# Shaping a nanobody against a ferredoxin-type domain

The target is a 4Fe-4S ferredoxin-type domain-containing protein from a marine sediment metagenome. None of these nanobodies has been made or assayed; all structures and outcomes are computed.

Target: MDYDEAKDRLTKLGCEFLTEDEFEARLREVGHNDSYFFPFGCTACGQAFSKNDFTDVLYAIYPTDPETGKVLVEYDEELGITLGDKLAYTNIGRCKFCGQCDIFAEL

Starting nanobody: QVQLVESGGGLVQPGGRLRLSCAASGFTSEIKFDQWYRQSPGTERELVAAIAVINGRTDYGDSVKGRFTISRDNAKTTVYLEMNSLKPEDTATYYCSAIANHRRYWGRGTQVTVSS

Backbone model:
């Protein structure tokens, strides 16, 4: 998926974008106890698989109910989502080799 | 249906060796990456090793560089983790992961315990 398209679609869903440092701070603020990293991988070219293979990395926070943790918007699996106990989120990144966005749906 | 099945975990003494295997089946799309992760209770899941299928490029977590080796048998669709010079801090559940068709798949995990 194109990076600017992915960012635009997540923006229209009401996602808040954070840098990695801001995302880690948000996890500490809400008391998130689960994994707070995303492995990276560009499936368009198959060459990029570490964080340093991507630029413009952002973490997108889905609107969620703070009492229940339920996502407040309908999401598309193509855009990716991780359902944590306190937050629902995904990441985007621009592949250094082909320029495609790095978005995953967990199964 | 997609499956990733880990094997080769167990109890081993410090300084010992283990070889983990992850057999992939049921994939209808090409696997782009194979990865090993590990997680200990009370910690985040961390990347141990990754291999890109297209060119064989590898990467490793800092704590395992020089001790662990990831490899792949393309004919068998199986990825391996050779673990040498094992330490008590390597004790964890080790998970296989594969990335195909913009999706990440996980195995159930195999326990590795390094203890006297």
């Amino acid at each position: 998926m194109d990076y600017d398209e992915a960012k635009d679609r997540l923006t229209k869903l009401g996602c808040e974008f954070l840098t990695e440092d801001e995302f880690e701070a948000r996890l500490r603020e809400v008391g998130h106890n689960d994994s707070y990293f995303f492995p990276f991988g560009c499936t368009a070219c198959g060459q990029a698989f570490s964080k340093n293979d991507f630029t413009d990395v952002l973490y997108a926070i889905y609107p969620t109910d703070p009492e229940t943790g339920k996502v407040l918007v309908e999401y598309d699996e193509e855009l990716g989502i991780t359902l944590g106990d306190k937050l629902a989120y995904t990441n985007i990144g621009r592949c250094k080799f082909c320029g495609q966005c790095d978005i995953f749906a967990e199964l | 249906q997609v499956q990733l099945v880990e094997s080769g975990g167990g109890l081993v003494q410090p300084g010992g060796r283990l070889r983990l295997s992850c057999a992939a089946s049921g994939f209808t799309s090409e696997i782009k990456f194979d990865q090993w992760y590990r997680q200990s209770p009370g910690t985040e899941r961390e990347l141990v090793a990754a291999i890109a299928v297209i060119n064989g490029r590898t990467d490793y977590g800092d704590s395992v560089k020089g001790r662990f080796t990831i490899s792949r048998d393309n004919a068998k669709t199986t990825v391996y983790l050779e673990m040498n010079s094992l330490k008590p801090e390597d004790t964890a559940t080790y998970y296989c992961s594969a990335i195909a068709n913009h999706r990440r798949y996980w195995g159930r995990g195999t326990q590795v315990t390094v203890s006297s």

Numbering runs sequentially along each chain, without an antibody scheme. The nanobody sits mainly on a target loop running from Tyr36 to Ser50. In CDR1, Phe33 lies across the target's Gly41, Cys42, Gly46, Ala48 and Phe49. CDR2 gathers around that same Phe49, with its Arg57 forming a salt bridge to target Asp53. CDR3 reaches the target's Pro39, Thr43 and C-terminal residues. Each design is compared with the parent, the best design up to that point.

## 1. Phe33→Tyr and Ile99→Gly

If tested, this design is expected to come out ahead of the starting nanobody. Tyr33 holds on to the target's Gly41, Cys42 and Phe49, trading Gly46 and Ala48 for Thr43. In CDR3, Gly99 gives up the isoleucine's contact with target Phe104. The binder's Arg104 loses its salt bridge to target Glu106, but its Gln35 gains hydrogen bonds to the target backbone at Phe40 and Phe49, and its His102 gains a backbone bond to Thr43. Removing bulk may let the loop settle closer, though neither substitution can be credited alone. This becomes the parent.

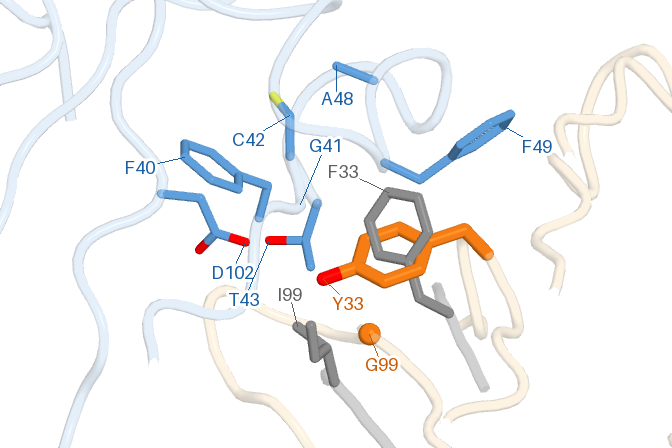
Phe33→Tyr and Ile99→Gly near target Gly41, Cys42, Thr43 and Phe49, with old side chains gray, new ones orange and target residues blue. The close-ups each come from a single predicted structure, whose polar contacts are dashed; the text goes by what most predictions agree on, which may be fewer bonds.

## 2. Ile51→Val and Ala100→Leu

This variant's predicted grip is about the same as before. Position 51 in CDR2 only grazes target Phe49, and position 100 in CDR3 only grazes Thr43, with either side chain. The binder's Lys32 loses contact with target Gly46, at no evident cost. The parent stays.

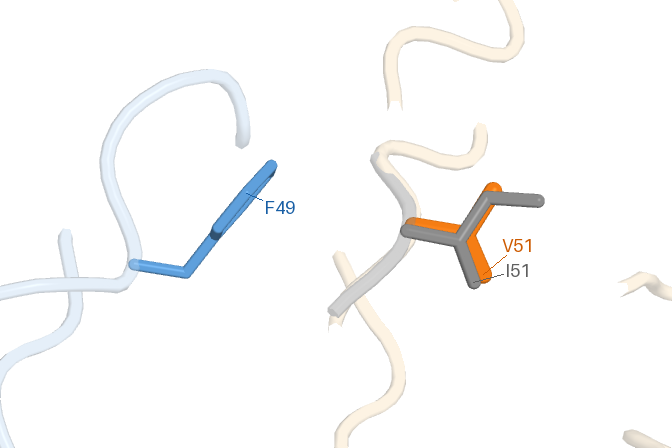
Ile51→Val beside target Phe49.

## 3. Arg104→Tyr

Of the two, the parent is predicted to bind better. Arg104 rests against target Pro39 and hydrogen-bonds to the backbone there and at Phe40. Tyrosine instead engages Gly41 and Thr43. The binder's Tyr33 gains backbone partners, but Gln35 and Arg57 lose their bonds to the target backbone, suggesting that the large ring shifts the whole fit.

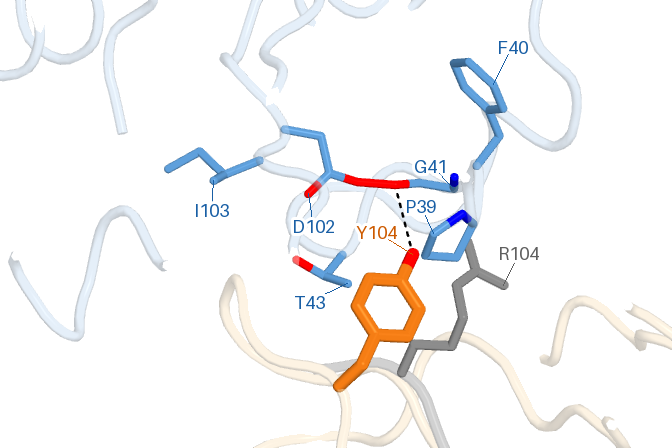
Arg104→Tyr with target Pro39, Phe40, Gly41 and Thr43.

## 4. Ala50→Leu and Arg104→Lys

In our computational screen, this pair is predicted to weaken binding sharply. No reliable complex emerges, so there are no new contacts to read. Lysine preserves the charge at 104, whereas leucine adds bulk where CDR2's Ala50 already meets target Phe49. Crowding is plausible, but unproven.

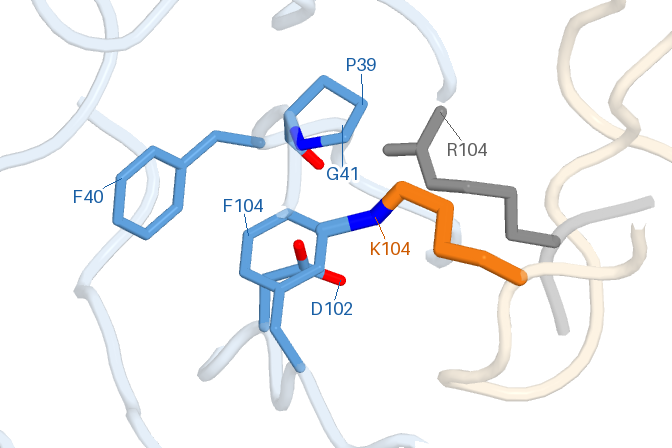
Arg104→Lys near target Pro39, Phe40 and Asp102.

## 5. Arg104→His

If tested, this design should finish level with the parent, which is retained. Histidine loses the arginine's backbone hydrogen bonds but lies against the target's Pro39 and Phe104. Those bonds appear replaceable when the rest of the interface is undisturbed.

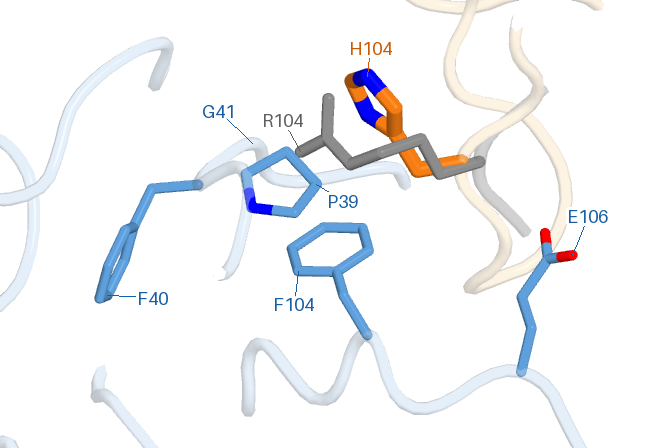
Arg104→His with target Pro39 and Phe104.

## 6. Ala50→Lys and Arg104→Gln

The modelled grip here is much looser than the parent's, and the nanobody finds no convincing placement. Glutamine removes the charge at 104, while lysine brings a long, charged chain up to target Phe49. Enlarging position 50 is the common thread with design 4, though both also change 104.

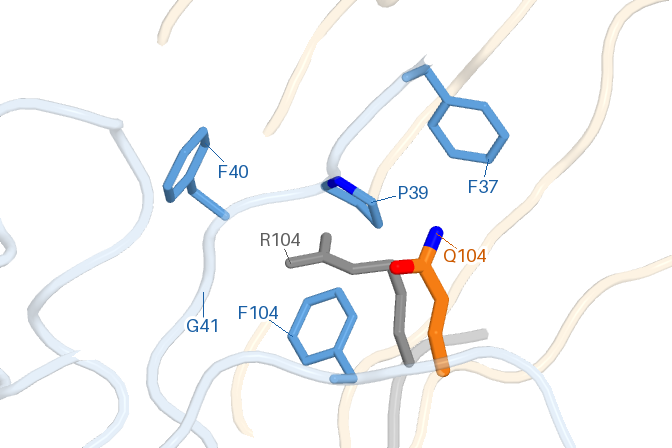
Arg104→Gln near target Pro39, Phe40 and Phe104.

## 7. Arg103→Phe

Between parent and variant, the prediction favors the parent. CDR3's Arg103 leans on the target's terminal Leu107; phenylalanine loses that contact and merely brushes Thr43. The ring apparently finds no hydrophobic surface to compensate.

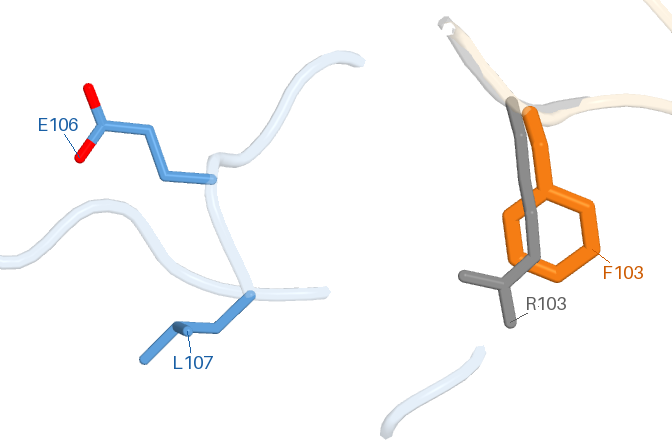
Arg103→Phe with target Glu106 and Leu107.

## 8. Ala50→Gly, Asn55→Gln and His102→Trp

Our screen predicts that these substitutions strengthen binding. Gly50 largely withdraws from target Phe49, as does the binder's Ala52, while its Gln35 now lies against that residue and its Arg57 reaches target Phe97. In CDR2, Asn55 hardly reached target Gln47; the longer glutamine rests on it and hydrogen-bonds to the Cys45 backbone. Trp102 gives up the histidine's side-chain bond to Thr43, keeps the backbone one, and spreads over the target's Ala44 and Gln100. Any of these could contribute, and all three pass into the new parent.

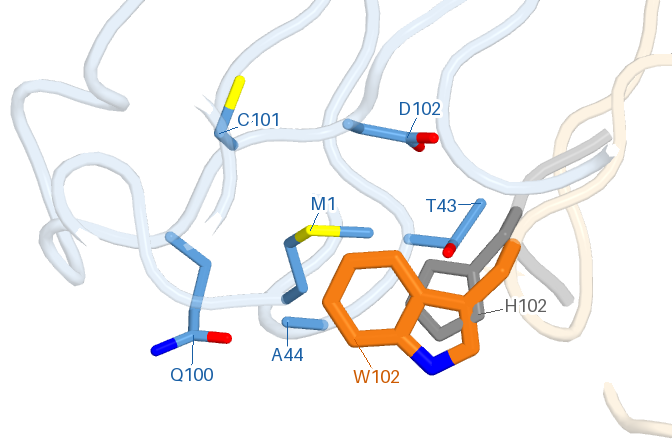
His102→Trp with target Thr43, Ala44 and Gln100.

## 9. Tyr33→Phe, Gly50→Ala and Trp102→His

If tested, this partial reversion should fall behind the parent. Ala50 regains target Phe49, but Phe33 and the binder's Gln35 stop resting against it. His102 covers neither Ala44 nor Gln100, and the binder's Arg57 leaves Phe97. Gln55 remains, so the other three parental residues evidently matter as a group.

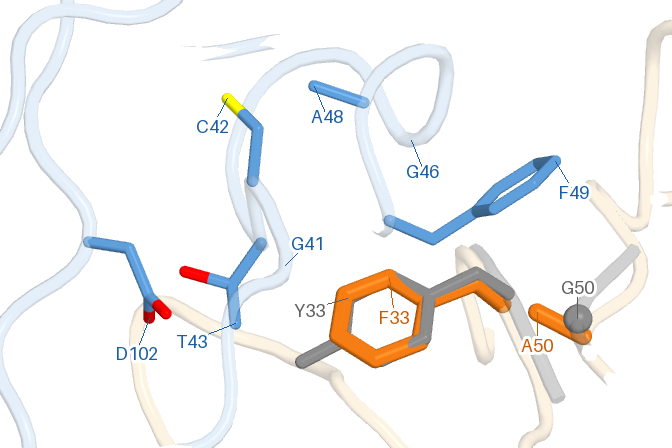
Tyr33→Phe and Gly50→Ala near target Gly41, Cys42, Thr43 and Phe49.

## 10. Tyr33→Ile and Gln55→Asn

The predicted hold on the target is far weaker, with no dependable binding mode. Branched isoleucine probably cannot span target Gly41 to Phe49 as a flat ring does, and asparagine may fall short of Cys45. Earlier designs docked with Asn55, which points suspicion toward position 33.

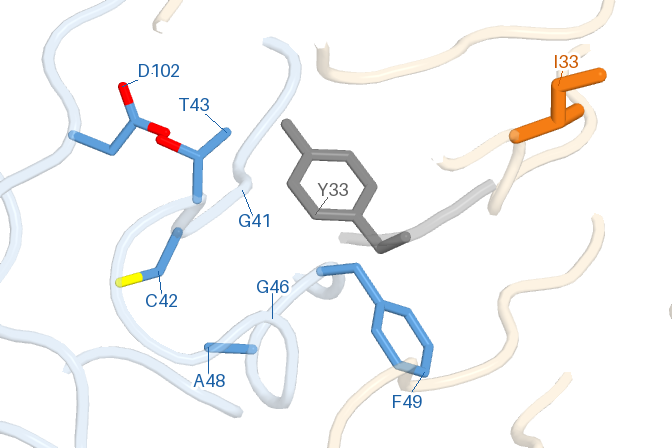
Tyr33→Ile laid onto the parent's pose, near target Gly41, Cys42, Thr43 and Phe49.

## 11. Gly50→Tyr, Arg57→Gly and Arg104→Lys

Of the two, the parent is by far the better predicted binder; the variant cannot be placed with confidence. Tyrosine puts a large ring beside target Phe49. Glycine removes the side chain that bonded to the Gln47 backbone, lay against Phe49 and Phe97, and paired with Asp53. Lysine is the mildest change chemically, but the effects cannot be separated.

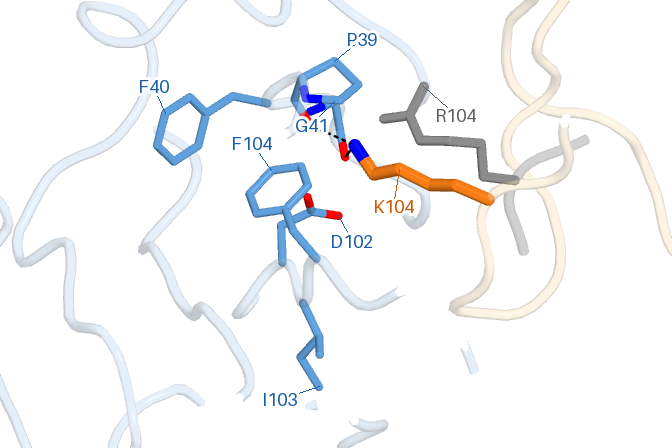
Arg104→Lys near target Pro39, Phe40, Asp102 and Phe104.

## 12. Gly99→Ser, Trp102→Tyr and Arg103→Asn

In our screen, these CDR3 substitutions are predicted to weaken binding greatly. Tyr102 touches target Thr43 but loses the backbone hydrogen bond and the tryptophan's coverage of Ala44 and Gln100. Ser99, like glycine, only skims Thr43. Arg103 does no more than that in this parent, and Asn103 makes no lasting contact. The binder's Tyr33 also slips off target Cys42. The clearest losses are at 102, though they may not explain so large a drop.

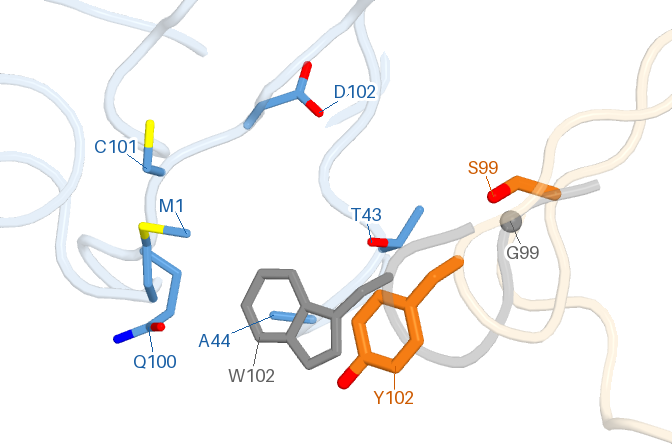
Trp102→Tyr and Gly99→Ser near target Thr43, Ala44 and Gln100.

## 13. Arg104→Lys

If tested, this design should beat the parent. Lysine keeps the hydrogen bond to the target's Pro39 backbone, lets go of Phe40 and Phe104, and gains contact with Gly41 and a salt bridge to target Asp102. Its compact charged tip seems better placed for that carboxylate than arginine's broad guanidinium. This becomes the parent, and it suggests that the accompanying substitutions caused the drops in designs 4 and 11.

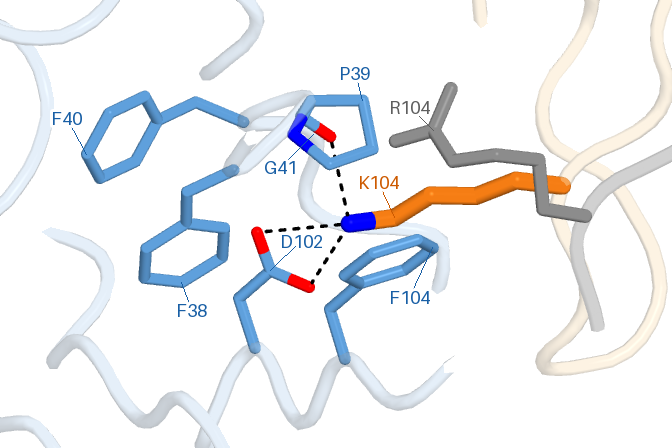
Arg104→Lys with target Pro39, Gly41 and Asp102.

## 14. Gln35→Arg and Gly99→Leu

This variant's computed grip is much looser, and no credible complex forms. CDR1's Gln35 bonds to the target backbone at Phe40 and Phe49, using an amide that can both donate and accept; the longer arginine only donates. Leucine also restores bulk at 99. Either could disrupt the fit.

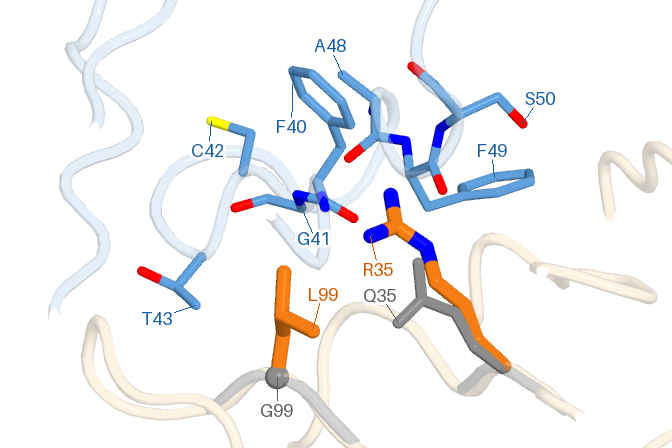
Gln35→Arg and Gly99→Leu laid onto the parent's pose, near target Phe40, Thr43 and Phe49.

## 15. Tyr33→Arg

The parent is predicted to be much the stronger of the two, and the variant has no trustworthy pose. Tyr33 covers the target's Gly41, Cys42, Thr43 and Phe49, an uncharged patch that probably suits an aromatic face better than a flexible cation. Here position 33 alone is responsible.

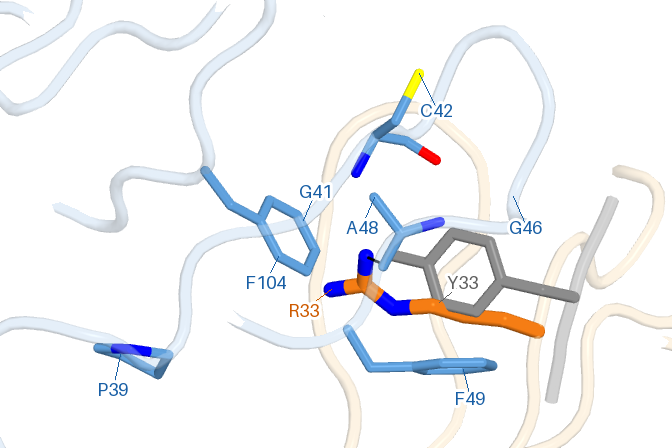
Tyr33→Arg near target Gly41, Cys42 and Phe49.

## 16. Arg57→Gln

Our screen predicts a severe loss of binding, again without a settled placement. Glutamine can hydrogen-bond, but it cannot form the salt bridge to target Asp53 and has less reach toward Phe49 and Phe97. Charge, length or both seem necessary.

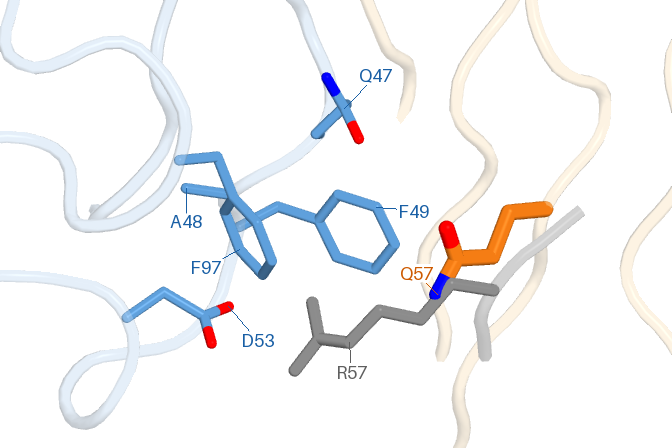
Arg57→Gln with target Gln47, Phe49, Asp53 and Phe97.

## 17. Ala52→His, Asp59→Ile and Gly99→Met

If tested, this design should trail far behind the parent; its docking is unresolved. In CDR2, histidine may crowd the target's Gly46, Gln47 and Phe49, which Ala52 lightly touches. Isoleucine cannot reproduce Asp59's hydrogen bond to target Ser50, and methionine enlarges position 99. The blame cannot be apportioned.

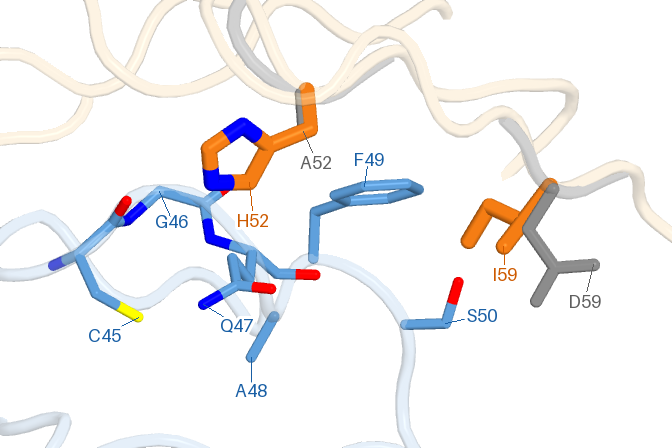
Asp59→Ile and Ala52→His laid onto the parent's pose, near target Gly46, Gln47, Phe49 and Ser50.

## What this target wants

The best design overall is design 13, carrying Phe33→Tyr, Ala50→Gly, Asn55→Gln, Ile99→Gly, His102→Trp and Arg104→Lys. It is predicted to bind far better than the start, although confidence in the modelled interface is only moderate.

Final nanobody: QVQLVESGGGLVQPGGRLRLSCAASGFTSEIKYDQWYRQSPGTERELVAGIAVIQGRTDYGDSVKGRFTISRDNAKTTVYLEMNSLKPEDTATYYCSAGANWRKYWGRGTQVTVSS

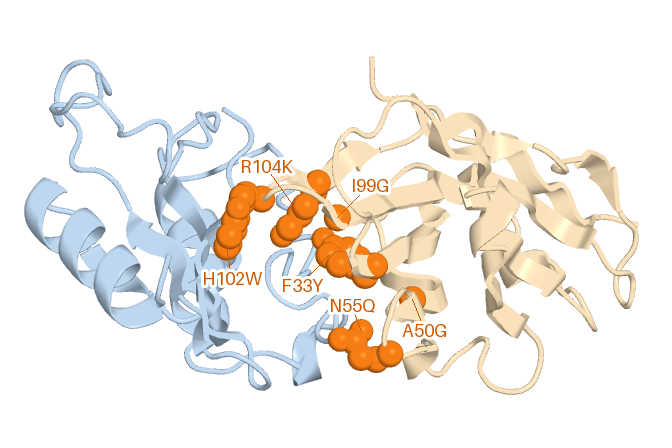
The final complex, with the target pale blue, the binder pale orange and side chains that differ from the start as orange spheres.

The predictions favor a binder that fits closely around the target loop from Pro39 to Ser50 and hydrogen-bonds to its backbone. Single substitutions support tyrosine over arginine at binder position 33, a long cation at 57 for target Asp53, and lysine at 104 for target Asp102.

Evidence from combined substitutions is softer. It favors glutamines at binder positions 35 and 55 for backbone bonds, tryptophan at 102 over target Ala44, and glycines at 50 and 99. Binder Asp59 supplies a bond to target Ser50, while framework Tyr37, Arg45 and Trp106 lie against target Phe37.

The predictions argue against bulk at binder positions 50, 52 and 99, losing the ring at 33 or the arginine at 57, and introducing phenylalanine at 103 or tyrosine at 104.